# Replacements in a nanobody designed against ribosomal protein bS20

The starting design was a 126-residue nanobody, modelled against a mostly helical, positively charged face of small ribosomal subunit protein bS20 from Planctomycetota.

Target sequence: MRQDKKRHARNKWRKQRVRLQTRAFSEAVRTKDVKGAEEEFRKLCSILDKVSSTSTMHKNTAARKKSRLAAHLKALRAA

Starting nanobody: EVQLVESGGGLVQAGDSLRLSCTASGRTFSIGSMAWFRQAPGKEREFVSVIKWGIGTTDYADSVRGRFSISADSAKNTVYLQMNSLKPEDTAVYYCAVSSRYIIFPSDFFDEVDHWGQGTQVTVSS

A model of the two together, with the target as the first chain:
């Protein structure tokens, strides 16, 4: 019971890390900062890999999110 | 700060097309993404489509992919949703939404909405 509360807190914190890093990537894309977007992409992919190695996120979900991130970066480079 | 006005809803038959419009007024430098959502009676509001302002990158819910097309006219601060091959299950109130962020994951958009439109009813009869 007590372990379940700690696990829920860690899962929420991990999800917030993903959201915050997603916002950092999104801001770099919005400002057309190609180098910044590339750096934030690498950080976000690393976080997704780490989070998907836990019960917080399924590996298939992480793969789908990385594919969407790559598509946004590709669109930014082509603009 | 940003006001949204939707139009183009109506009653149509299955297989018909409709084009929705959403015009932003009071628009400033803050618009990053515009999107369409819909809400059927007794159901939660769900994502339909999004366009990233400036770059023009689009995304769609799986249920509408291939049938709906989102586009923008930046000069008029207007986003459009072309809805083809309409089905009775597309019946809903369609809402325009705006966010200051480029929305990367469509599942996150609902939490990132800054302003909602009033909605326009689309009814598809069989």
């Amino acid at each position: 019971m007590r372990q379940d509360k700690k696990r829920h807190a860690r899962n929420k914190w991990r999800k917030q890390r993903v959201r915050l890093q997603t916002r950092a990537f999104s801001e770099a894309v919005r400002t057309k900062d190609v180098k910044g977007a590339e750096e934030e992409f690498r950080k976000l992919c690393s976080i997704l890999d780490k989070v998907s190695s836990t019960s917080t996120m399924h590996k298939n979900t992480a793969a789908r999110k990385k594919s969407r991130l790559a598509a946004h970066l590709k669109a930014l480079r082509a603009a | 700060e940003v006001q949204l006005v939707e139009s183009g809803g109506g009653l149509v038959q299955a297989g018909d097309s409709l084009r929705l419009s959403c015009t932003a007024s009071g628009r400033t430098f803050s618009i990053g993404s515009m999107a369409w959502f819909r809400q059927a009676p007794g159901k939660e509001r769900e994502f339909v489509s999004v366009i990233k302002w400036g770059i023009g990158t689009t995304d769609y819910a799986d249920s509408v992919r291939g049938r709906f097309s989102i586009s923008a006219d930046s000069a008029k601060n207007t986003v459009y949703l072309q809805m083809n091959s309409l089905k009775p299950e597309d019946t809903a109130v369609y809402y325009c939404a705006v966010s200051s962020r480029y929305i990367i994951f469509p599942s996150d958009f609902f939490d990132e909405v800054d302003h909602w439109g009033q909605g326009t009813q689309v009814t598809v009869s069989s």

CDR3 supplied most of the interface, with Tyr102, Ile104 and Phe105 lying against the target's helices and Asp111 and Glu112 pairing with its arginines. From CDR2, Lys52 hydrogen-bonded to target His72, and Asp59 formed a salt bridge with target Arg68. Numbering runs sequentially along each chain and follows no antibody scheme.

All structures and changes in binding described here were computed, and none was measured. Each variant was compared with its parent, meaning the best design up to that point.

## F105Q

Phe105, in CDR3, lay against target Thr22, Lys65, Arg68 and Leu69. Its replacement with glutamine was predicted to destabilize the complex, and the starting design remained the parent. The variant had no reliable binding pose. Lysine and arginine have greasy stems beneath their charged tips, which a phenyl ring probably covered better than an amide could.

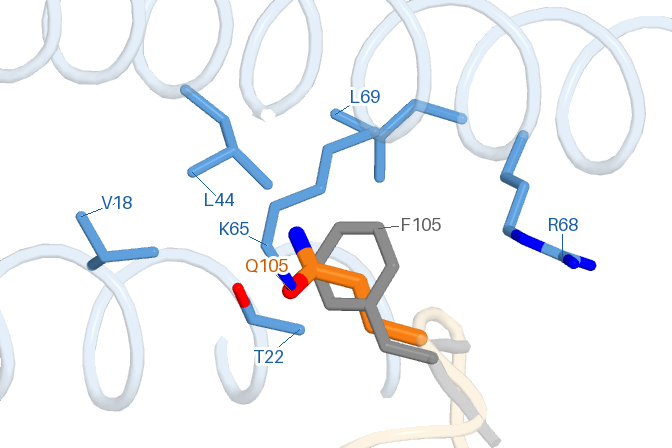
F105Q overlaid on the parent's pose near target Thr22, Lys65, Arg68 and Leu69, with the old side chain in gray, the new one in orange and target residues in blue. Throughout, dashed lines are the polar contacts of just the one model drawn; the discussion ignores those that don't recur across predictions.

## D108G

Asp108, also in CDR3, had no lasting contact with the target. Glycine here was predicted to be harmful and was dropped. The variant could not be placed with confidence, and direct contacts did not explain why. Extra loop flexibility, or one less negative charge facing a basic target, may have mattered.

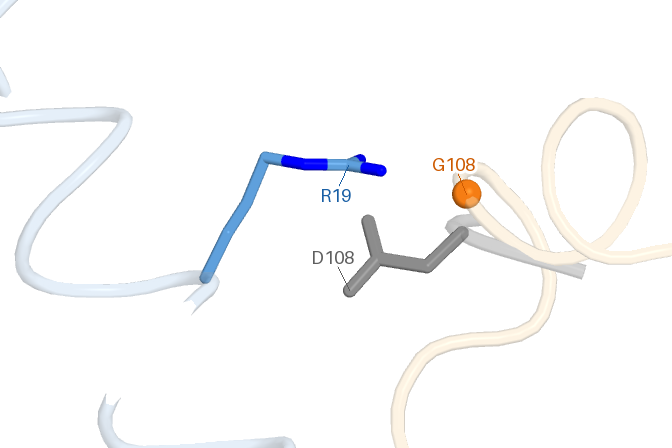
D108G overlaid on the parent's pose, with target Arg19.

## P106T

Pro106 in CDR3 rested against target Arg68. Threonine was predicted to be harmless, though no improvement, so proline stayed. Thr106 made no consistent contact, and the nanobody's framework Arg65 no longer sat near target Arg68. Either the proline's contact was worth little or relief of that repulsion offset its loss.

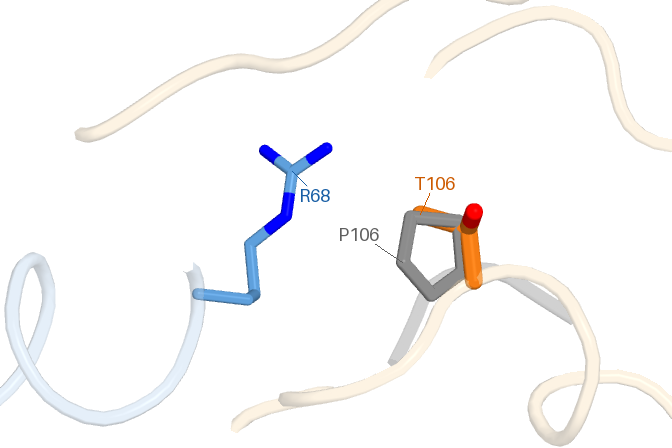
P106T beside target Arg68.

## F105N

Asparagine took the place of the ring that covered target Thr22, Lys65, Arg68 and Leu69. The replacement was predicted to be harmful and was not kept. No dependable pose emerged, and this shorter amide presumably shared glutamine's lack of nonpolar surface.

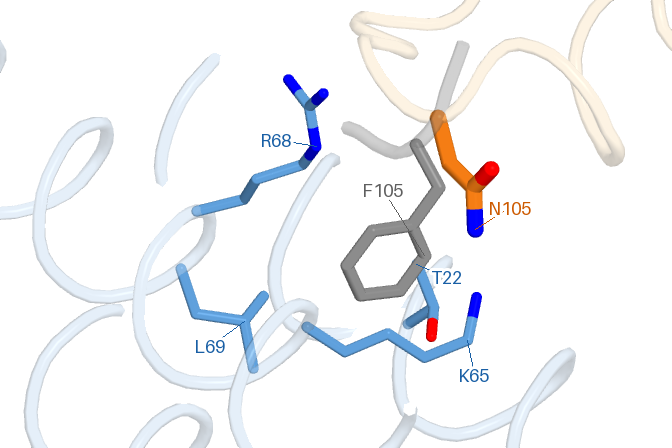
F105N superposed on the parent's pose among target Thr22, Lys65, Arg68 and Leu69.

## I55L and T57Y

In CDR2, Ile55 only grazed target Val29 and Leu76, and Thr57 only grazed His72. Together, leucine at 55 and tyrosine at 57 were predicted to stabilize the complex, and this variant became the parent.

Leu55 settled against target Lys32 and Leu76, while Tyr57 spread across Ala71, His72 and Ala75. The salt bridge from nanobody Glu112 to target Arg23 was lost. Both new side chains reach farther than the old, and small alanines leave room for a ring, so fuller packing was the likely benefit. The gain could not be assigned to either replacement alone.

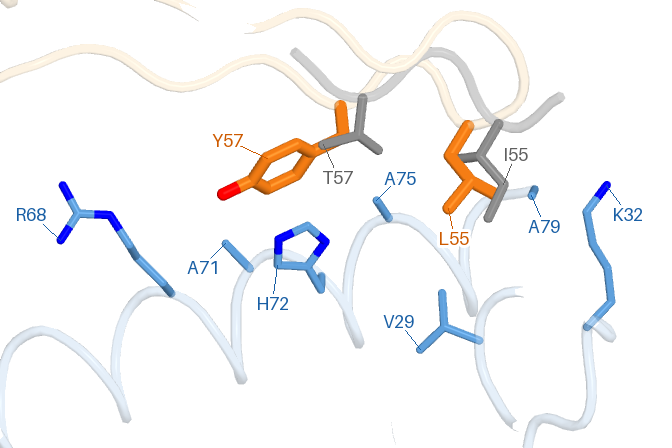
I55L and T57Y with target Val29, Lys32, Ala71, His72 and Ala75.

## Y57H

Tyr57, now covering target Ala71, His72 and Ala75, was exchanged for histidine. The prediction was a strongly destabilized complex, so tyrosine stayed. With no trustworthy pose to inspect, one could only infer that a smaller, more polar ring suited the alanine surface poorly.

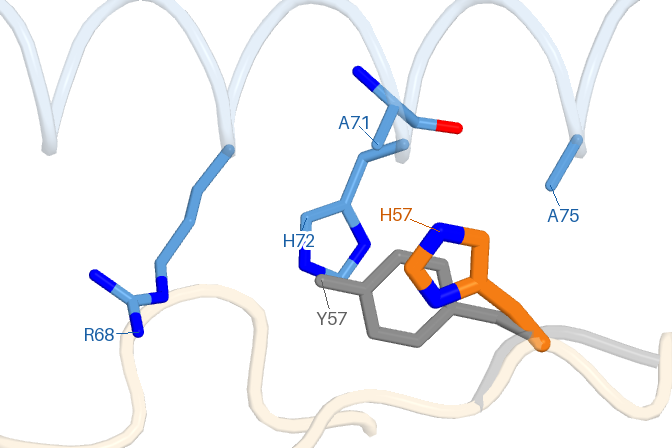
Y57H overlaid on the parent's pose near target Ala71, His72 and Ala75.

## I104V and F105K

Ile104 in CDR3 contacted target Thr22, Phe25, Ser26 and His72, and its backbone hydrogen-bonded to His72. Phe105 sat next door on Thr22, Lys65, Arg68 and Leu69. Replacing them with valine and lysine was predicted to be very harmful, and the pair was discarded.

The binding pose became uncertain. Valine removed some nonpolar bulk, and lysine brought positive charge to an already basic site. Either could have been responsible.

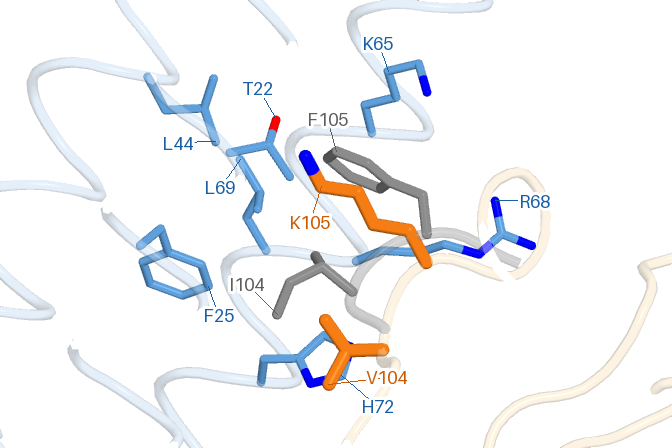
I104V and F105K superposed on the parent's pose, with target Thr22, Phe25, Lys65, Arg68, Leu69 and His72.

## S107E

Ser107 in CDR3 just brushed target Lys65. Glutamate was predicted to be helpful, and the variant became the new parent. Glu107 formed a salt bridge with Lys65, having both the reach and the charge that serine lacked. That pairing apparently outweighed the loss of a hydrogen bond between the nanobody's Tyr102 backbone and target Ser26.

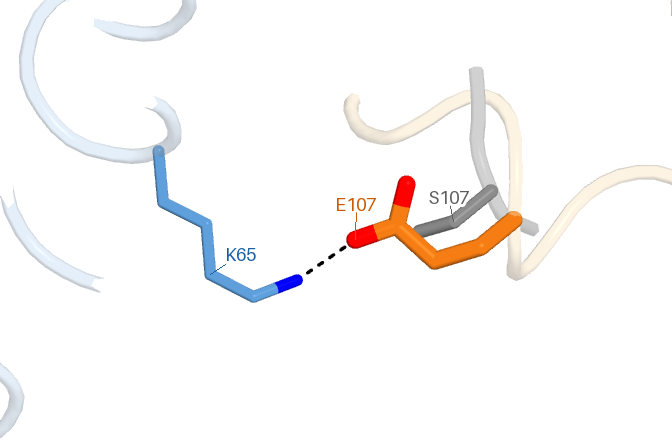
S107E beside target Lys65.

## L55V

In this parent, Leu55 nestled against target Val29, Ala75 and Leu76. Shortening it to valine was predicted to destabilize the complex severely, so leucine was retained.

Val55 made only glancing contact with Val29 and Leu76. Nanobody Lys52 also lost its hydrogen bond to target His72, although Tyr102 regained its bond to Ser26. Valine, like the original isoleucine, branches close to the backbone and seemed unable to reach fully into this patch.

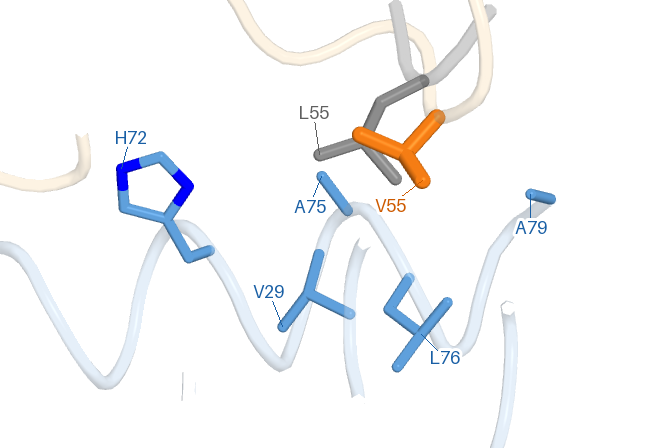
L55V among target Val29, Ala75 and Leu76.

## Y57Q

Glutamine replaced the tyrosine ring lying over target Ala71, His72 and Ala75. This was predicted to be harmful, and the parent stood.

Gln57 touched and hydrogen-bonded to His72 but left the alanines uncovered. Neighboring CDR2 contacts went too: Lys52 with target His72, the Gly54 backbone with Lys32, and Leu55 with Val29. A new hydrogen bond apparently could not make up for the ring's broad coverage.

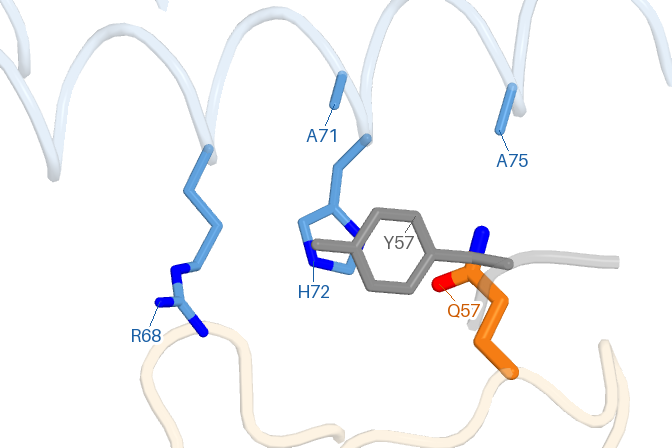
Y57Q with target Ala71, His72 and Ala75.

## R101W and F105E

Arg101 in CDR3 leaned on target Arg23 despite their shared positive charge, while Phe105 covered Thr22, Lys65, Arg68 and Leu69. With tryptophan and glutamate in their places, the complex was predicted to be destabilized, and neither was adopted.

Trp101 lay against target Arg30. Glu105 stayed against Lys65 and Arg68 and formed a salt bridge with the latter, but gave up Thr22 and Leu69. Nanobody Tyr102 shifted from target Val29 toward Arg23 and Ser26, and Ile104 left Ser26. Lost nonpolar contact may have contributed, though the pair did not reveal which replacement was costly.

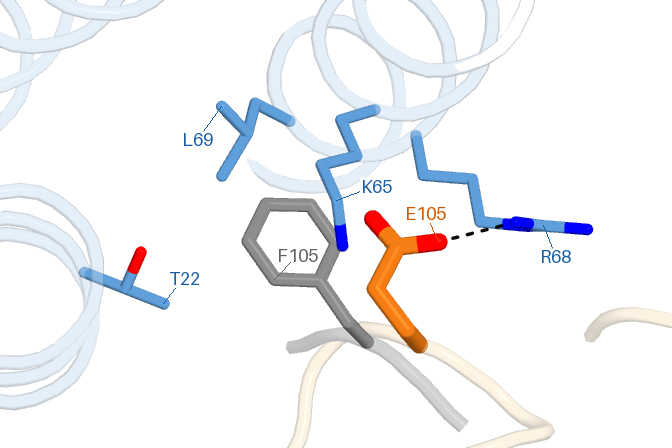
F105E with target Thr22, Lys65, Arg68 and Leu69.

## R101W

Here tryptophan alone replaced the arginine resting on target Arg23. It was predicted to be harmful, so Arg101 stayed.

Trp101 still lay against Arg23, now without the repulsion. Nanobody Tyr102 bonded to target Ser26 and Glu112 paired with Arg19, but Gly54 lost target Lys32 and Leu55 lost Val29. The bulky ring may have shifted the nanobody at CDR2's expense. The result also meant that the preceding pair's setback could not be pinned on F105E.

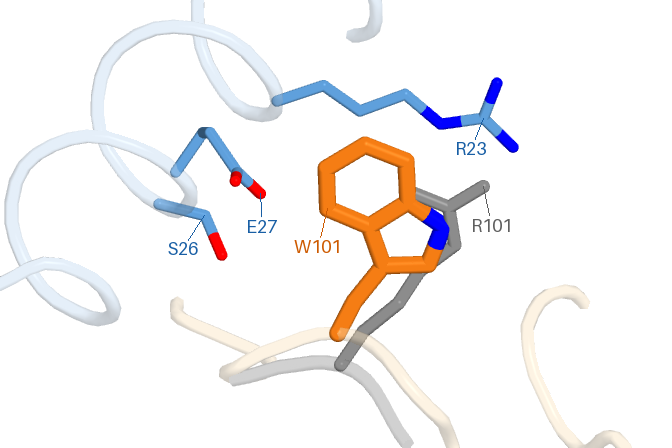
R101W near target Arg23, Ser26 and Glu27.

## Y102Q

Tyr102 in CDR3 lay across target Val29 and Arg30. A glutamine there was predicted to destabilize the complex and was set aside. Gln102 kept Val29 and made a backbone hydrogen bond to Ser26, but lost Arg30. That bond needed no particular side chain, whereas a flat aromatic face probably suited the arginine better.

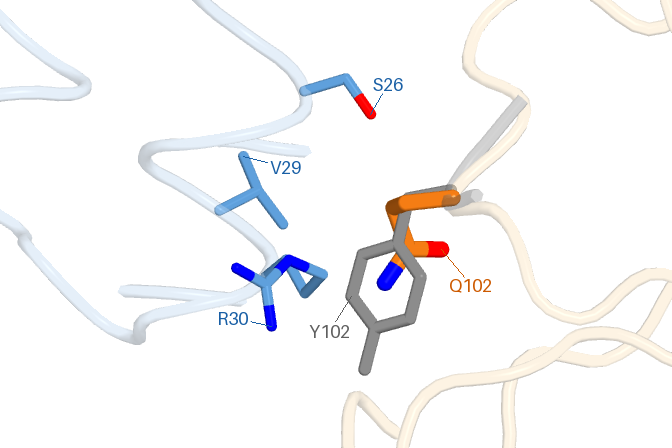
Y102Q with target Ser26, Val29 and Arg30.

## L55P and S100L

Leu55 covered target Val29, Ala75 and Leu76, and Ser100 in CDR3 lightly touched Arg30. Proline at 55 with leucine at 100 was predicted to do substantial harm, leaving the parent unchanged.

Pro55 merely skimmed Ala75, and Leu100 found no stable partner. Nanobody Lys52 and Gly54 lost their hydrogen bonds to the target, although Tyr102 and Ile104 gained contacts with His72, and Tyr102 with Ser26. Proline's short reach echoed the valine result, but S100L could have contributed as well.

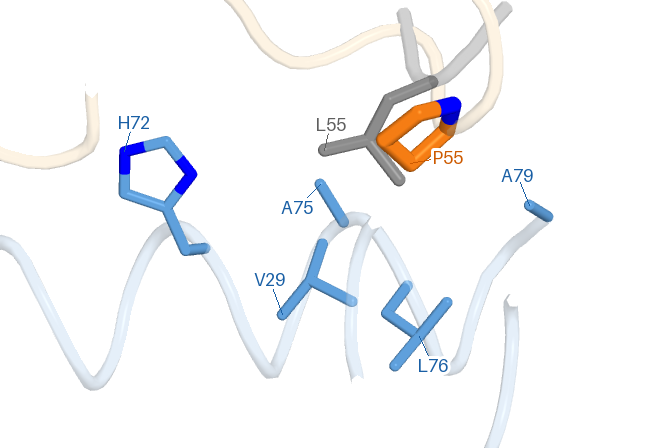
L55P near target Val29, Ala75 and Leu76.

## F105V

Valine replaced Phe105 over target Thr22, Lys65, Arg68 and Leu69. Marked destabilization of the complex was predicted, so phenylalanine remained. The variant did not settle into a credible pose. Being hydrophobic was apparently not enough, and valine was probably too small to span the site.

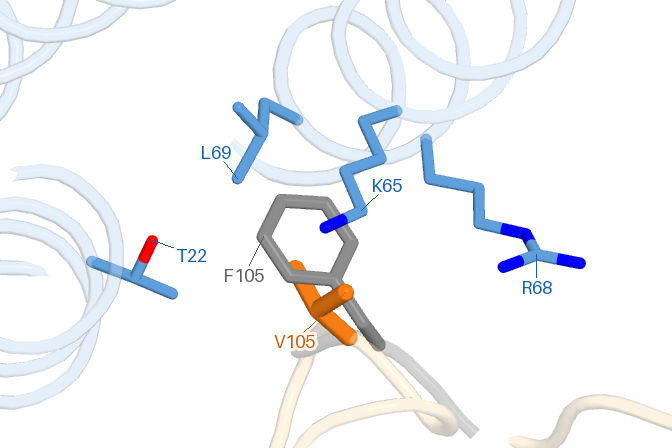
F105V overlaid on the parent's pose at target Thr22, Lys65, Arg68 and Leu69.

## F105G

Glycine removed the side chain that bridged target Thr22, Lys65, Arg68 and Leu69. This was predicted to be highly harmful and was rejected. The placement was again unreliable, as might be expected from an emptied site and a looser CDR3 backbone.

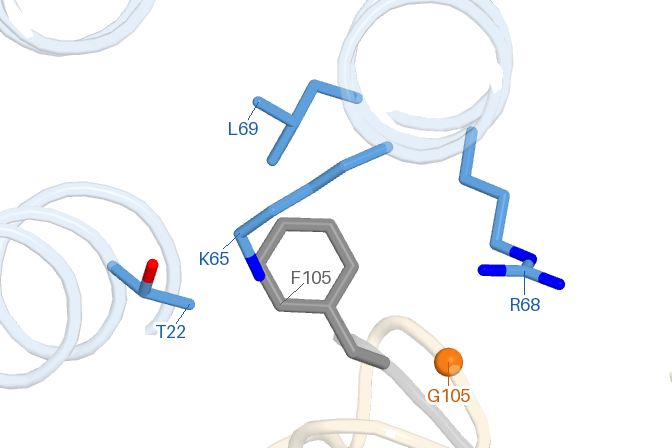
F105G superposed on the parent's pose, with target Thr22, Lys65, Arg68 and Leu69.

## G54D and Y57R

In CDR2, the Gly54 backbone hydrogen-bonded to target Lys32, and Tyr57 covered Ala71, His72 and Ala75. Aspartate at 54 and arginine at 57 were together predicted to destabilize the complex greatly, and neither was carried forward.

Asp54 held no contact, not even with Lys32. Arg57, like glutamine before it, touched and hydrogen-bonded to His72 while abandoning the alanines. Nanobody Lys52 lost its bond to His72, and Leu55 came away from target Val29 and Ala75. CDR2 seemed to have loosened broadly, through either replacement or both.

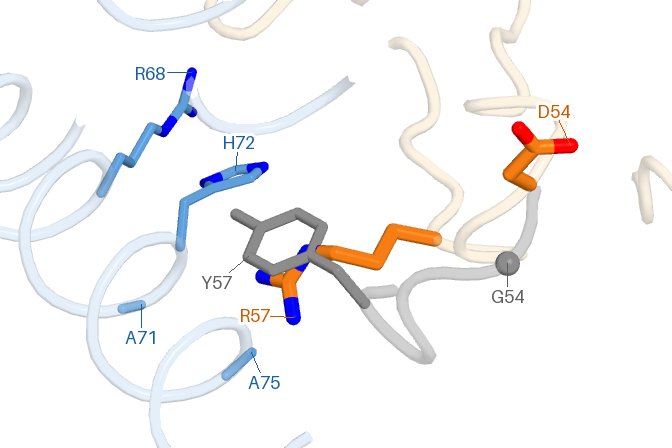
Y57R and G54D with target Arg68, Ala71, His72 and Ala75.

## E107L

Glu107, the salt-bridge partner of target Lys65, was changed to leucine. The variant was predicted to be very harmful to binding, so glutamate stayed.

Leu107 had no persistent contact. Nanobody Tyr102 picked up target Ser26 and His72, while Gly54 and Leu55 let go of Lys32 and Val29. Taken with the serine comparison, this suggested that the position benefited from negative charge more than from bulk.

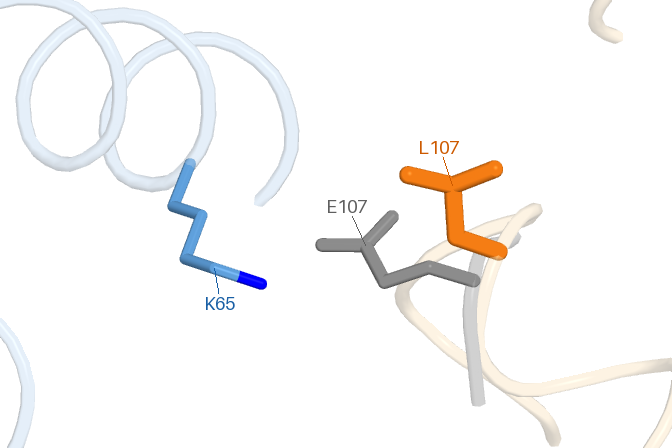
E107L beside target Lys65.

## K52R

Lys52 in CDR2 lay against target His72 and hydrogen-bonded to it. Arginine was predicted to stabilize the complex strongly, and the replacement was kept.

Arg52 remained against His72 without that hydrogen bond, and its charge sat near target Arg68. Nanobody Tyr102 gained contact with Ser26 and hydrogen bonds to both Ser26 and His72. Meanwhile Gly54 lost target Lys32, Leu55 lost Val29, and Ile104 lost Ser26. Arginine's flat guanidinium may have fitted the histidine better and helped Tyr102 settle, but such mixed changes did not fully explain so large a gain.

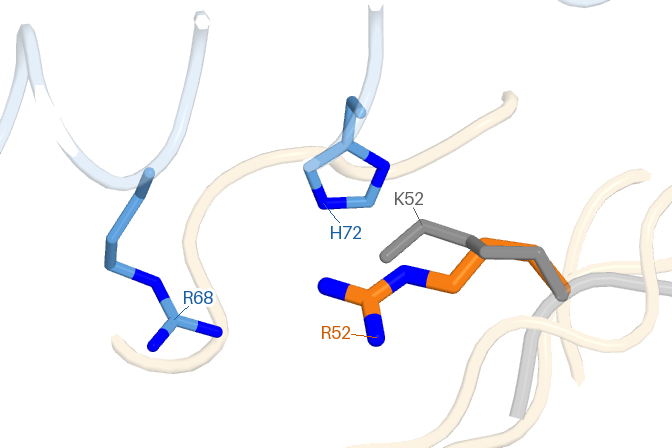
K52R with target Arg68 and His72.

## The final design and what the target favors

The best design carried K52R, I55L, T57Y and S107E. It had a confidently modelled interface and was predicted to bind far better than the start.

Final nanobody: EVQLVESGGGLVQAGDSLRLSCTASGRTFSIGSMAWFRQAPGKEREFVSVIRWGLGYTDYADSVRGRFSISADSAKNTVYLQMNSLKPEDTAVYYCAVSSRYIIFPEDFFDEVDHWGQGTQVTVSS

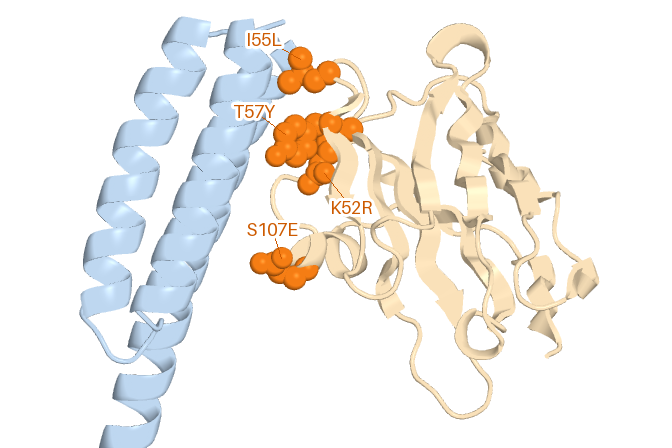
The whole final complex, with the target in pale blue, the nanobody in pale orange and the side chains that differ from the start as orange spheres.

The predictions favored broad side chains lying across the target's helices. In CDR3, that meant Phe105 over target Thr22, Lys65, Arg68 and Leu69, and Tyr102 over Ser26, Val29, Arg30 and His72. Ile104 sat between them against target Thr22, Phe25, Leu69 and His72, though it was never varied alone. In CDR2, they favored leucine's reach at 55 toward target Ala75 and Leu76, tyrosine at 57 across Ala71, His72 and Ala75, and arginine at 52 against His72.

Acidic side chains complemented this core. Nanobody Glu107 with target Lys65 had the clearest support, while Asp59 with Arg68 and Glu112 with Arg23 were present but untested. Charge alone was an incomplete guide, since the nanobody's Arg52 and Arg101 were each preferred to the alternative tried despite sitting near target arginines.

The predictions argued against small or polar replacements for the aromatics at 57, 102 and 105, even when they added a hydrogen bond. They also disfavored shortening Leu55, putting tryptophan at 101, and removing the acid at 107 or 108, although Asp108 had no steady partner on the target.